# Nanobody variants against ribosomal protein uS11

The target was bacterial uS11, a protein of the small ribosomal subunit. The site combined a lysine- and arginine-rich N-terminal loop, several strands and an adjoining hydrophobic helix face. All structures and outcomes here came from predictions, and none was measured in an experiment.

Target sequence: MARRESKRSKIKRTISNGRANIHATFNNTIVTISDPQGNVVVWGSAGSSGFKGSRKSTPFAARKAAEVVIRAAKDLGLRELDVFVKGPGPGREAAIRAIQASGVKVRSISDVTPIPHNGVRPPKKRRV

Starting nanobody (VHH, 123 residues): QVQLQESGGGLVQAGDSLRLSCAASGRTISDYSMGWFRQAPGKEREFVAASGDITYYADSVKGRFTISRNNAKNTVYLQMNSLKPEDTAVYYCVAVESEVPSIRSFYTGDNYWGQGTQVTVSS

This is the structural model for those sequences.
């Protein structure tokens, strides 16, 4: 029977295999850990760390976000993951390195950054 | 301490829409990551949606449910569209204090939960 007022509690969740999604934009680096079905378990970003303006886009802020996120995932039992990286932001490598240094087995690292050019062909010279 | 009260549950038909509200008191919701979980009879609570720096949805509800918040009213909402019988559950609002400004988790810290609101979707 539920009580009438809110209470502190936690839910049990264990995860041994997962995915890490690193979204590194020029403005921010976001690290998300999910289960193999893509359900989010823990997440964090450089921007939510209290850094303002250009500081939230730094490699240091990105490393801190990744370190805290991966530690939380390890506390839930994470042993292995695949890493998916998107975007060219300055925190990209720092976040990857933090995950690699975490003691979790990295099965793969994939760059899923969209190709920025769209159908550009060599120019046809006006010379015929 | 934050106190959470859900409302807006009820009995609806498959395909209908319903909006749940979670009114917070004691603290402002801007201090928390907010989320929704649900628990069907005989099952464990499962993640539905989270609102914070980034919005997240469980795969089973993505595209149908939308989480939002109104900081001025200190309230979090869950708009549920295209409801299915498998969405039948008690829906709980949850508030998570950040241990570090850059991280949120519903599973590694102590969290504040509401009492729940029943949603029943008949076929």
């Amino acid at each position: 029977m539920a009580r009438r007022e809110s209470k502190r509690s936690k839910i049990k969740r264990t995860i041994s295999n997962g995915r890490a999604n690193i979204h590194a934009t020029f403005n921010n680096t976001i690290v998300t850990i999910s289960d193999p079905q893509g359900n989010v378990v823990v997440w964090g970003s450089a921007g939510s760390s209290g850094f303002k303006g250009s500081r939230k886009s730094t490699p240091f802020a990105a490393r801190k976000a990744a370190e805290v996120v991966i530690r939380a995932a390890k506390d839930l039992g994470l042993r292995e993951l695949d890493v998916f990286v998107k975007g060219p932001g300055p925190g990209r490598e720092a976040a990857i390195r933090a995950i690699q240094a975490s003691g979790v087995k990295v099965r793969s690292i994939s760059d899923v950054t969209p190709i920025p050019h769209n159908g550009v062909r060599p120019p046809k010279k006006r010379r015929v | 301490q934050v106190q959470l009260q859900e409302s807006g549950g009820g009995l609806v038909q498959a395909g209908d829409s319903l909006r749940l509200s979670c009114a917070a008191s004691g603290r402002t919701i801007s201090d928390y990551s907010m989320g929704w979980f649900r628990q069907a009879p005989g099952k464990e609570r499962e993640f539905v949606a989270a609102s914070g720096d980034i919005t997240y949805y469980a795969d089973s509800v993505k595209g149908r449910f939308t989480i939002s918040r109104n900081n001025a009213k200190n309230t979090v909402y869950l708009q549920m569209n295209s409801l299915k019988p498998e969405d039948t559950a008690v829906y709980y609002c949850v508030a998570v204090e950040s241990e570090v400004p850059s991280i949120r988790s519903f599973y590694t810290g102590d969290n504040y939960w509401g009492q729940g609101t029943q949603v029943t979707v008949s076929s």

Numbering is sequential along each chain and follows no antibody scheme. In the starting model, the binder's CDR2 lay against the target's strands. CDR3 ran along the strand carrying W43 and reached both the helix and the N-terminal loop, where framework residues also met the target's I11.

## Y56H

Y56H scored above the starting design and became the current lead. In CDR2, tyrosine had hydrogen-bonded to the target's T32 and packed against T32, V40 and W43. The smaller histidine kept V40 and bonded to the backbone of G38. The binder's I54 gained contact with W43, while its D53 and Y107 each lost an interaction, so the contacts did not clearly explain the improvement.

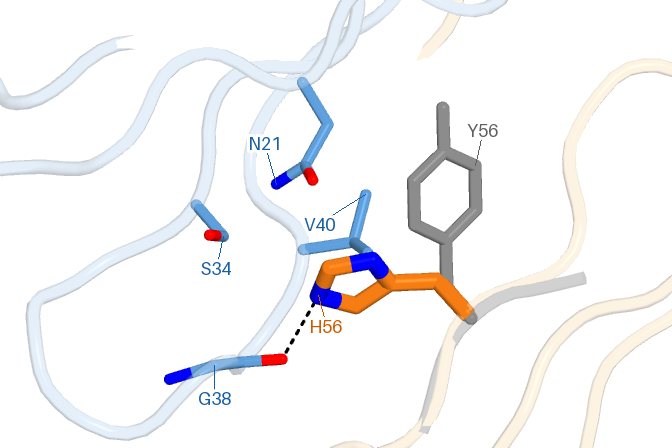
Y56H near target N21, S34, G38 and V40, with the old binder laid onto the new pose; close-ups show old side chains in gray, new ones in orange and target residues in blue. In every panel, a dashed line is a polar contact in that particular model; the text goes by what most predictions agree on, which may be fewer bonds.

## S102L/G109Y

This CDR3 pair scored level with the current lead and was not kept. Leucine 102 still hydrogen-bonded to the target's S48 through its backbone and added packing against S49. Tyrosine 109, like the glycine before it, only grazed the N-terminal loop, so its ring found little use.

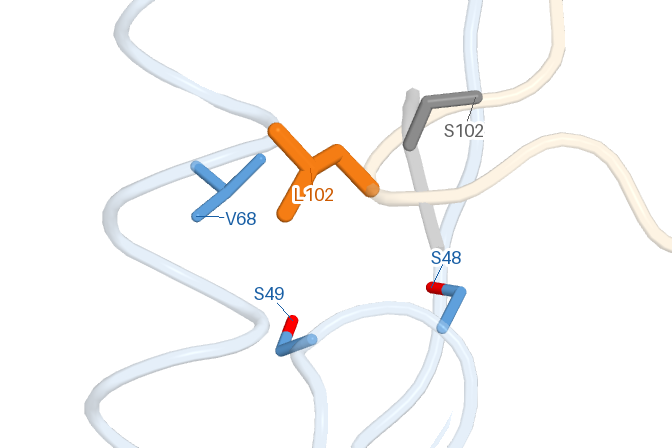
S102L beside target S48, S49 and V68.

## F106I

F106I was expected to hurt badly and was discarded. The CDR3 phenylalanine had rested against the target's W43, and with isoleucine the complex could not be modelled reliably. A flat ring may have suited the tryptophan, or supported the loop's shape, better than a branched side chain.

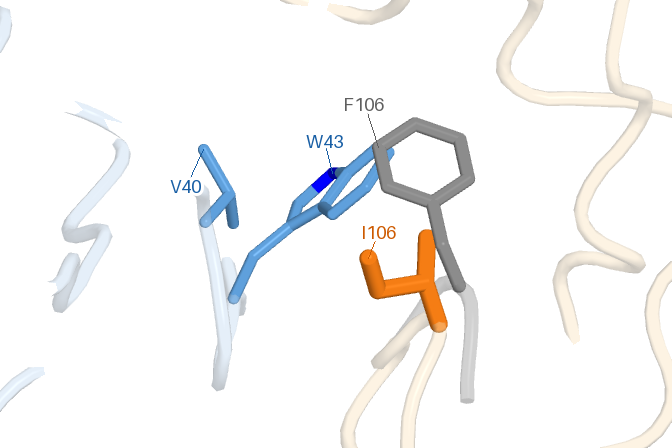
F106I with target V40 and W43.

## T108Y/N111Q

Together, these CDR3 changes made no appreciable difference, and the current lead stayed. T108 had lacked a steady contact, whereas tyrosine reached the target's A72 and D75 and hydrogen-bonded to D75. N111 had only brushed K7, but glutamine packed against K10 and I11 and bonded to the I11 backbone. Losses elsewhere, including the binder's I103 leaving the target's V69, may have offset these gains.

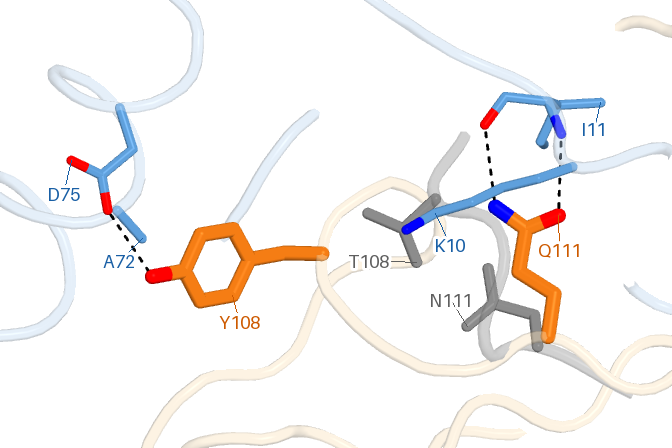
T108Y/N111Q with target K10, I11, A72 and D75, the old binder laid onto the new pose.

## S33G/D59E

The variant scored below the current lead and was dropped. Glycine in CDR1 gave up most of serine's contact with the target's W43. In CDR2, D59 had formed a salt bridge with the target's R19, along with packing and a backbone hydrogen bond to Q37. The longer glutamate kept the charge but made only marginal contact with Q37. Either loss could have been responsible.

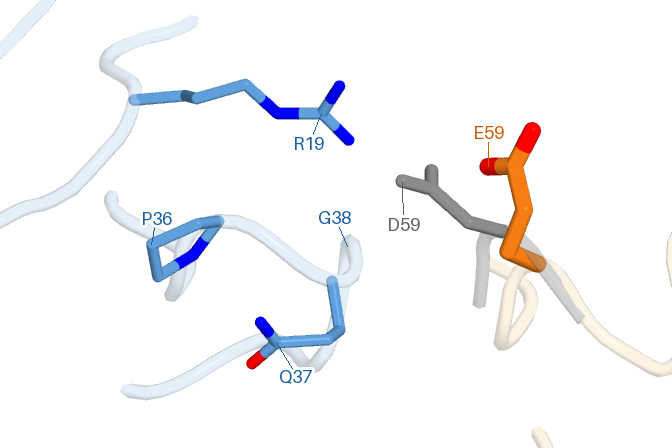
D59E near target R19, P36, Q37 and G38.

## I103L/N111Q

This combination was expected to help and was carried forward. In CDR3, leucine 103 covered the same target helix residues as isoleucine: V68, V69 and A72. Glutamine 111 again replaced a glancing contact with packing on K10 and I11 and a bond to the I11 backbone. The pose shifted, bringing the binder's A50 and H56 onto W43 and H56 onto T32, while the H56 bond to G38 and D59's contacts with Q37 were lost. Neither change was tried alone, so the credit could not be divided.

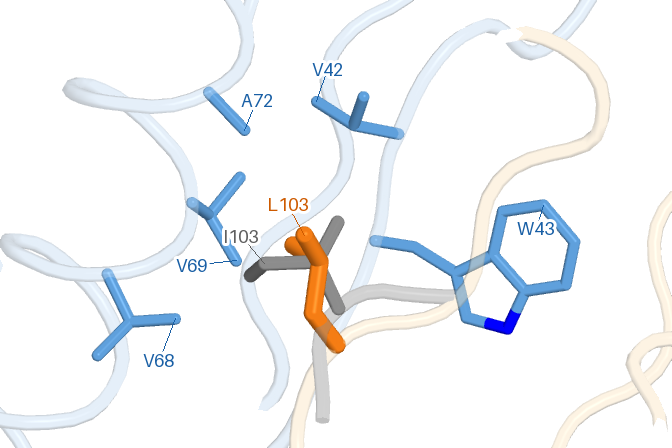
I103L among target V42, W43, V68, V69 and A72.

## S33T

S33T scored above the current lead and replaced it. In the shifted pose, this CDR1 serine had no consistent partner, but threonine packed against the target's W43. Its extra methyl group probably closed a small gap beside the indole ring.

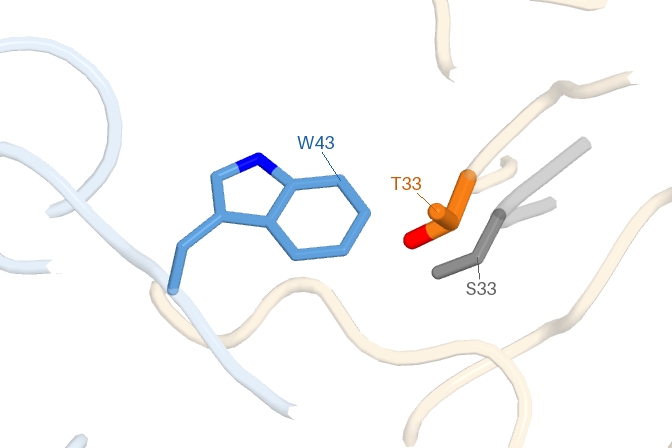
S33T next to target W43.

## D53G/I54A/S102G

These three smaller residues were expected to help, and all were kept. In CDR2, position 53 remained peripheral, and alanine 54 retained the target's I30 while releasing W43. The binder's G52 gained a backbone hydrogen bond to W43. In CDR3, glycine 102 gave up packing on S49 and bonded to S48 backbone to backbone.

The binder's F106, Y107 and T108 lost contact with the target's W43, K12 and L76, respectively. Less bulk may have let the two main chains approach more closely, although no single change could be credited.

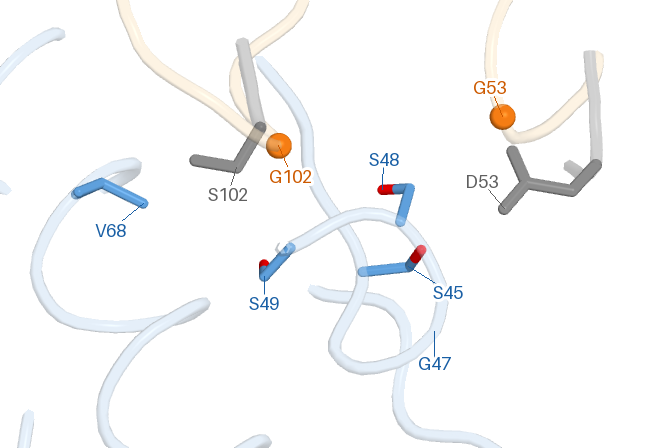
D53G and S102G with target S45, G47, S48, S49 and V68.

## V100S/L103I/Q111L

This CDR3 variant fell far below the current lead and was set aside. Serine 100 lost valine's hydrophobic contact with the target's V68, while isoleucine 103 kept the same helix partners as leucine. Leucine 111 still touched I11 and made a backbone bond to S9, but lost K10 and the bond to the I11 backbone. The framework's R45 also lost its hold on S9 and I11. Both the helix and loop contacts were disturbed, leaving the main cause unresolved.

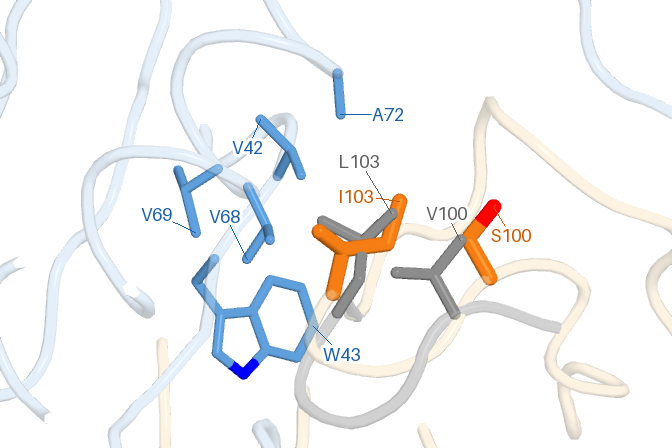
V100S and L103I with target V42, W43, V68, V69 and A72.

## S105D

S105D was expected to hurt and was not retained. The CDR3 serine had hydrogen-bonded to the backbone of the target's V41 and packed against V42. Aspartate kept only the packing, plausibly because a carboxylate cannot donate a hydrogen bond as a hydroxyl can. Contacts regained by the binder's F106, Y107 and T108 did not compensate.

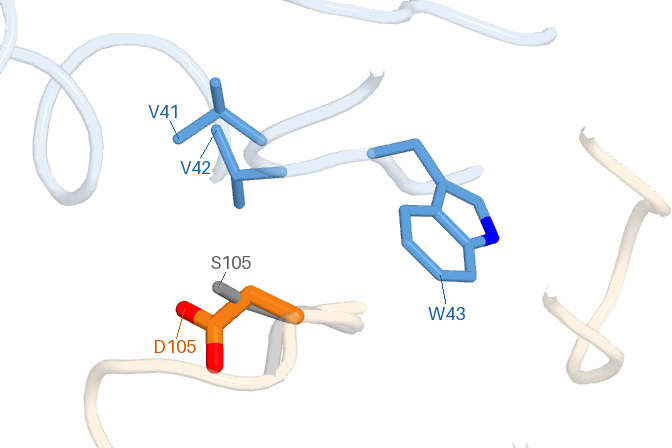
S105D beside target V41, V42 and W43.

## L103Y

Tyrosine at this CDR3 position scored below leucine, so L103 stayed. The ring kept the target's V68 and A72 but traded V69 for V42. The hydrophobic patch between helix and strand seemed to suit a compact aliphatic side chain better than a long ring ending in a hydroxyl.

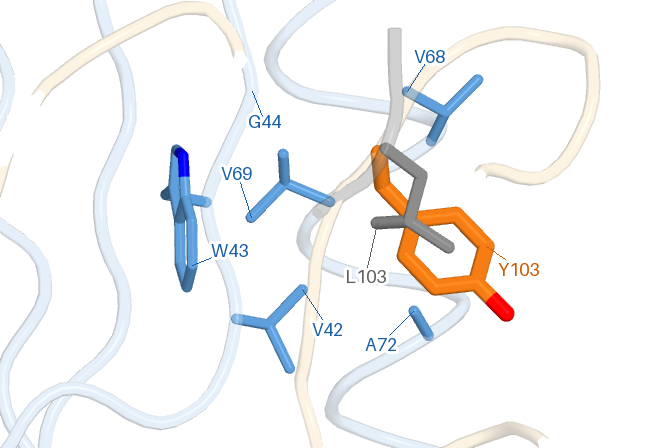
L103Y among target V42, W43, G44, V68, V69 and A72.

## G102R

G102R was expected neither to help nor to hurt, and glycine was retained. Arginine lost the backbone hydrogen bond to the target's S48 and packed against K64 and A65 instead. This CDR3 position apparently had room for a long side chain, with the exchange roughly balancing out.

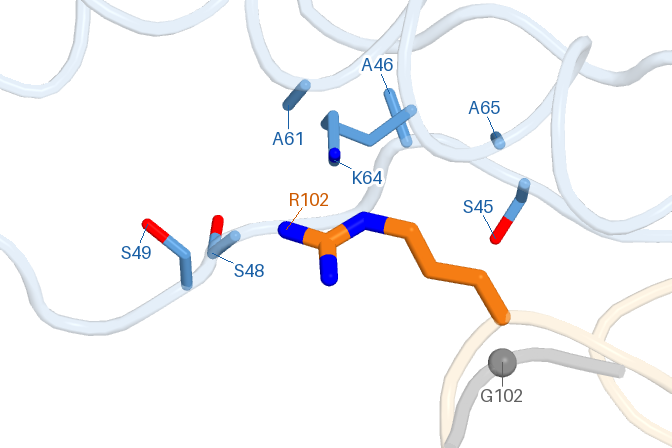
G102R with target S45, A46, S48, S49, A61, K64 and A65.

## Q111D

Q111D scored below the current lead and was left out. Aspartate in CDR3 formed a salt bridge and a backbone hydrogen bond with the target's R8, but gave up glutamine's contacts with K10 and I11. Although an acid complemented this basic loop, glutamine's longer reach and its bond to the I11 backbone appeared to be worth more.

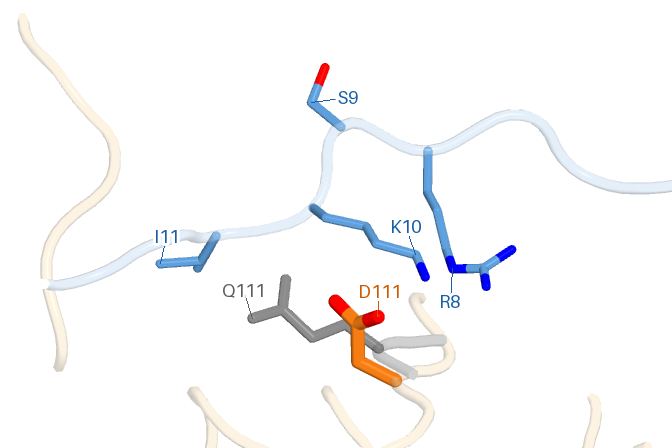
Q111D beside target R8, S9, K10 and I11.

## H56F/G102S/Q111N

The trio was expected to hurt severely and was rejected. No dependable pose emerged. Previously, CDR2's H56 had packed against the target's T32, V40 and W43, while CDR3's G102 had bonded to S48 and Q111 had held K10 and I11. Phenylalanine removed the ring nitrogens, serine restricted the backbone and asparagine shortened the amide's reach. Since S102 and N111 had both occurred in earlier leads, the combination may have mattered, but the cause was not isolated.

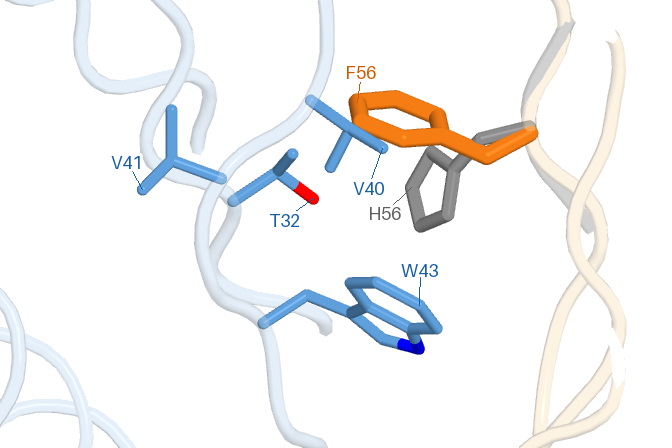
H56F with target T32, V40, V41 and W43, the variant laid onto the earlier design's pose.

## Y107L/Q111M

This CDR3 pair scored far below the current lead and was not adopted. Y107 had spanned the target's I11, R13 and V41, and Q111 had engaged K10 and I11. The variant could not be placed on the target with confidence. Leucine lacked the broad ring and methionine the hydrogen-bonding amide, so either could have weakened the modelled hold on the N-terminal loop.

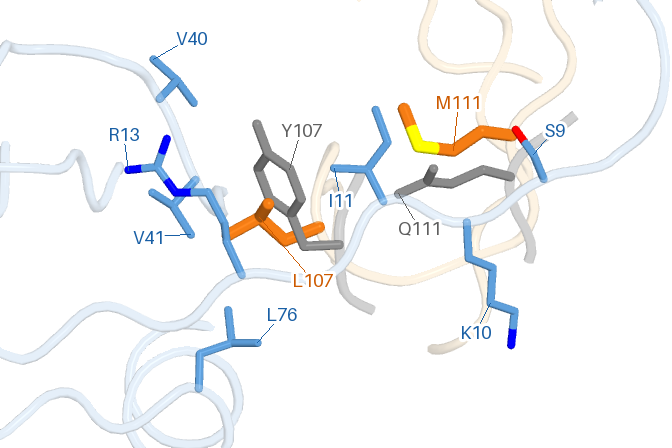
Y107L/Q111M with target S9, K10, I11, R13, V40, V41 and L76.

## Y112I

Y112I scored about the same as the current lead, which stayed in place. The CDR3 tyrosine had packed against the target's K7, and isoleucine found no lasting partner. That contact therefore seemed dispensable.

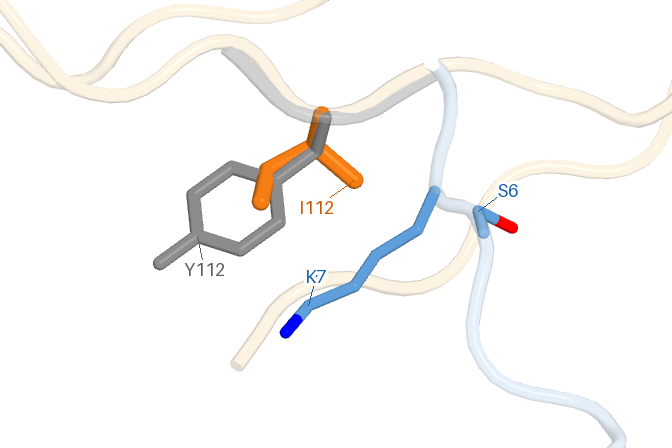
Y112I near target S6 and K7.

## The resulting design

The best design carried S33T/D53G/I54A/Y56H/S102G/I103L/N111Q. It scored far above the start, and its interface was predicted with confidence.

Final sequence: QVQLQESGGGLVQAGDSLRLSCAASGRTISDYTMGWFRQAPGKEREFVAASGGATHYADSVKGRFTISRNNAKNTVYLQMNSLKPEDTAVYYCVAVESEVPGLRSFYTGDQYWGQGTQVTVSS

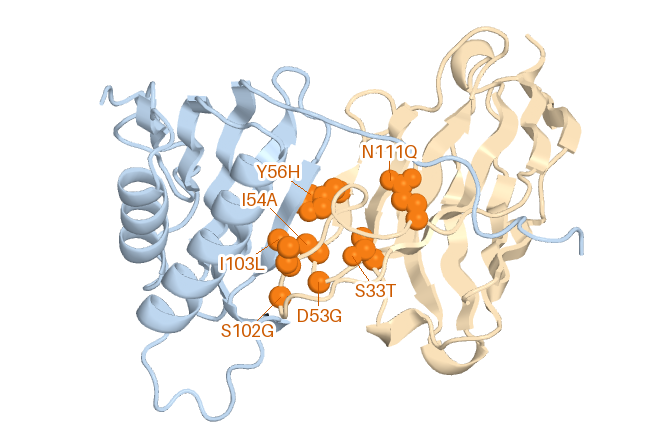
The whole final complex, with the target in pale blue, the binder in pale orange and side chains that differ from the start as orange spheres.

## What the predictions favored at this site

On the strands, the predictions favored surrounding the target's W43 with the binder's T33, A50, H56 and R104, with backbone hydrogen bonds from G52 and R104. Histidine was preferred to tyrosine at 56, and the small G53, A54 and G102 were favored as a group. Position 105 suited a small hydroxyl able to bond to the target's V41 backbone.

The target's helix face at V68, V69 and A72 favored aliphatic side chains, supplied by the binder's V100 and L103. Around the target's I11, the modelled interface drew on the aromatic Y107, the long neutral amide of Q111 and framework residues F37, R45 and W113. Every variant that replaced Q111 scored lower, though only aspartate was tried alone.

The predictions argued against aspartate at binder positions 105 and 111, tyrosine at 103, and isoleucine in place of F106, even though that ring had no steady target contact in the final model. Arginine at 102 and isoleucine at 112 were tolerated without benefit. Extra contacts, even a new salt bridge, did not by themselves make a design score higher.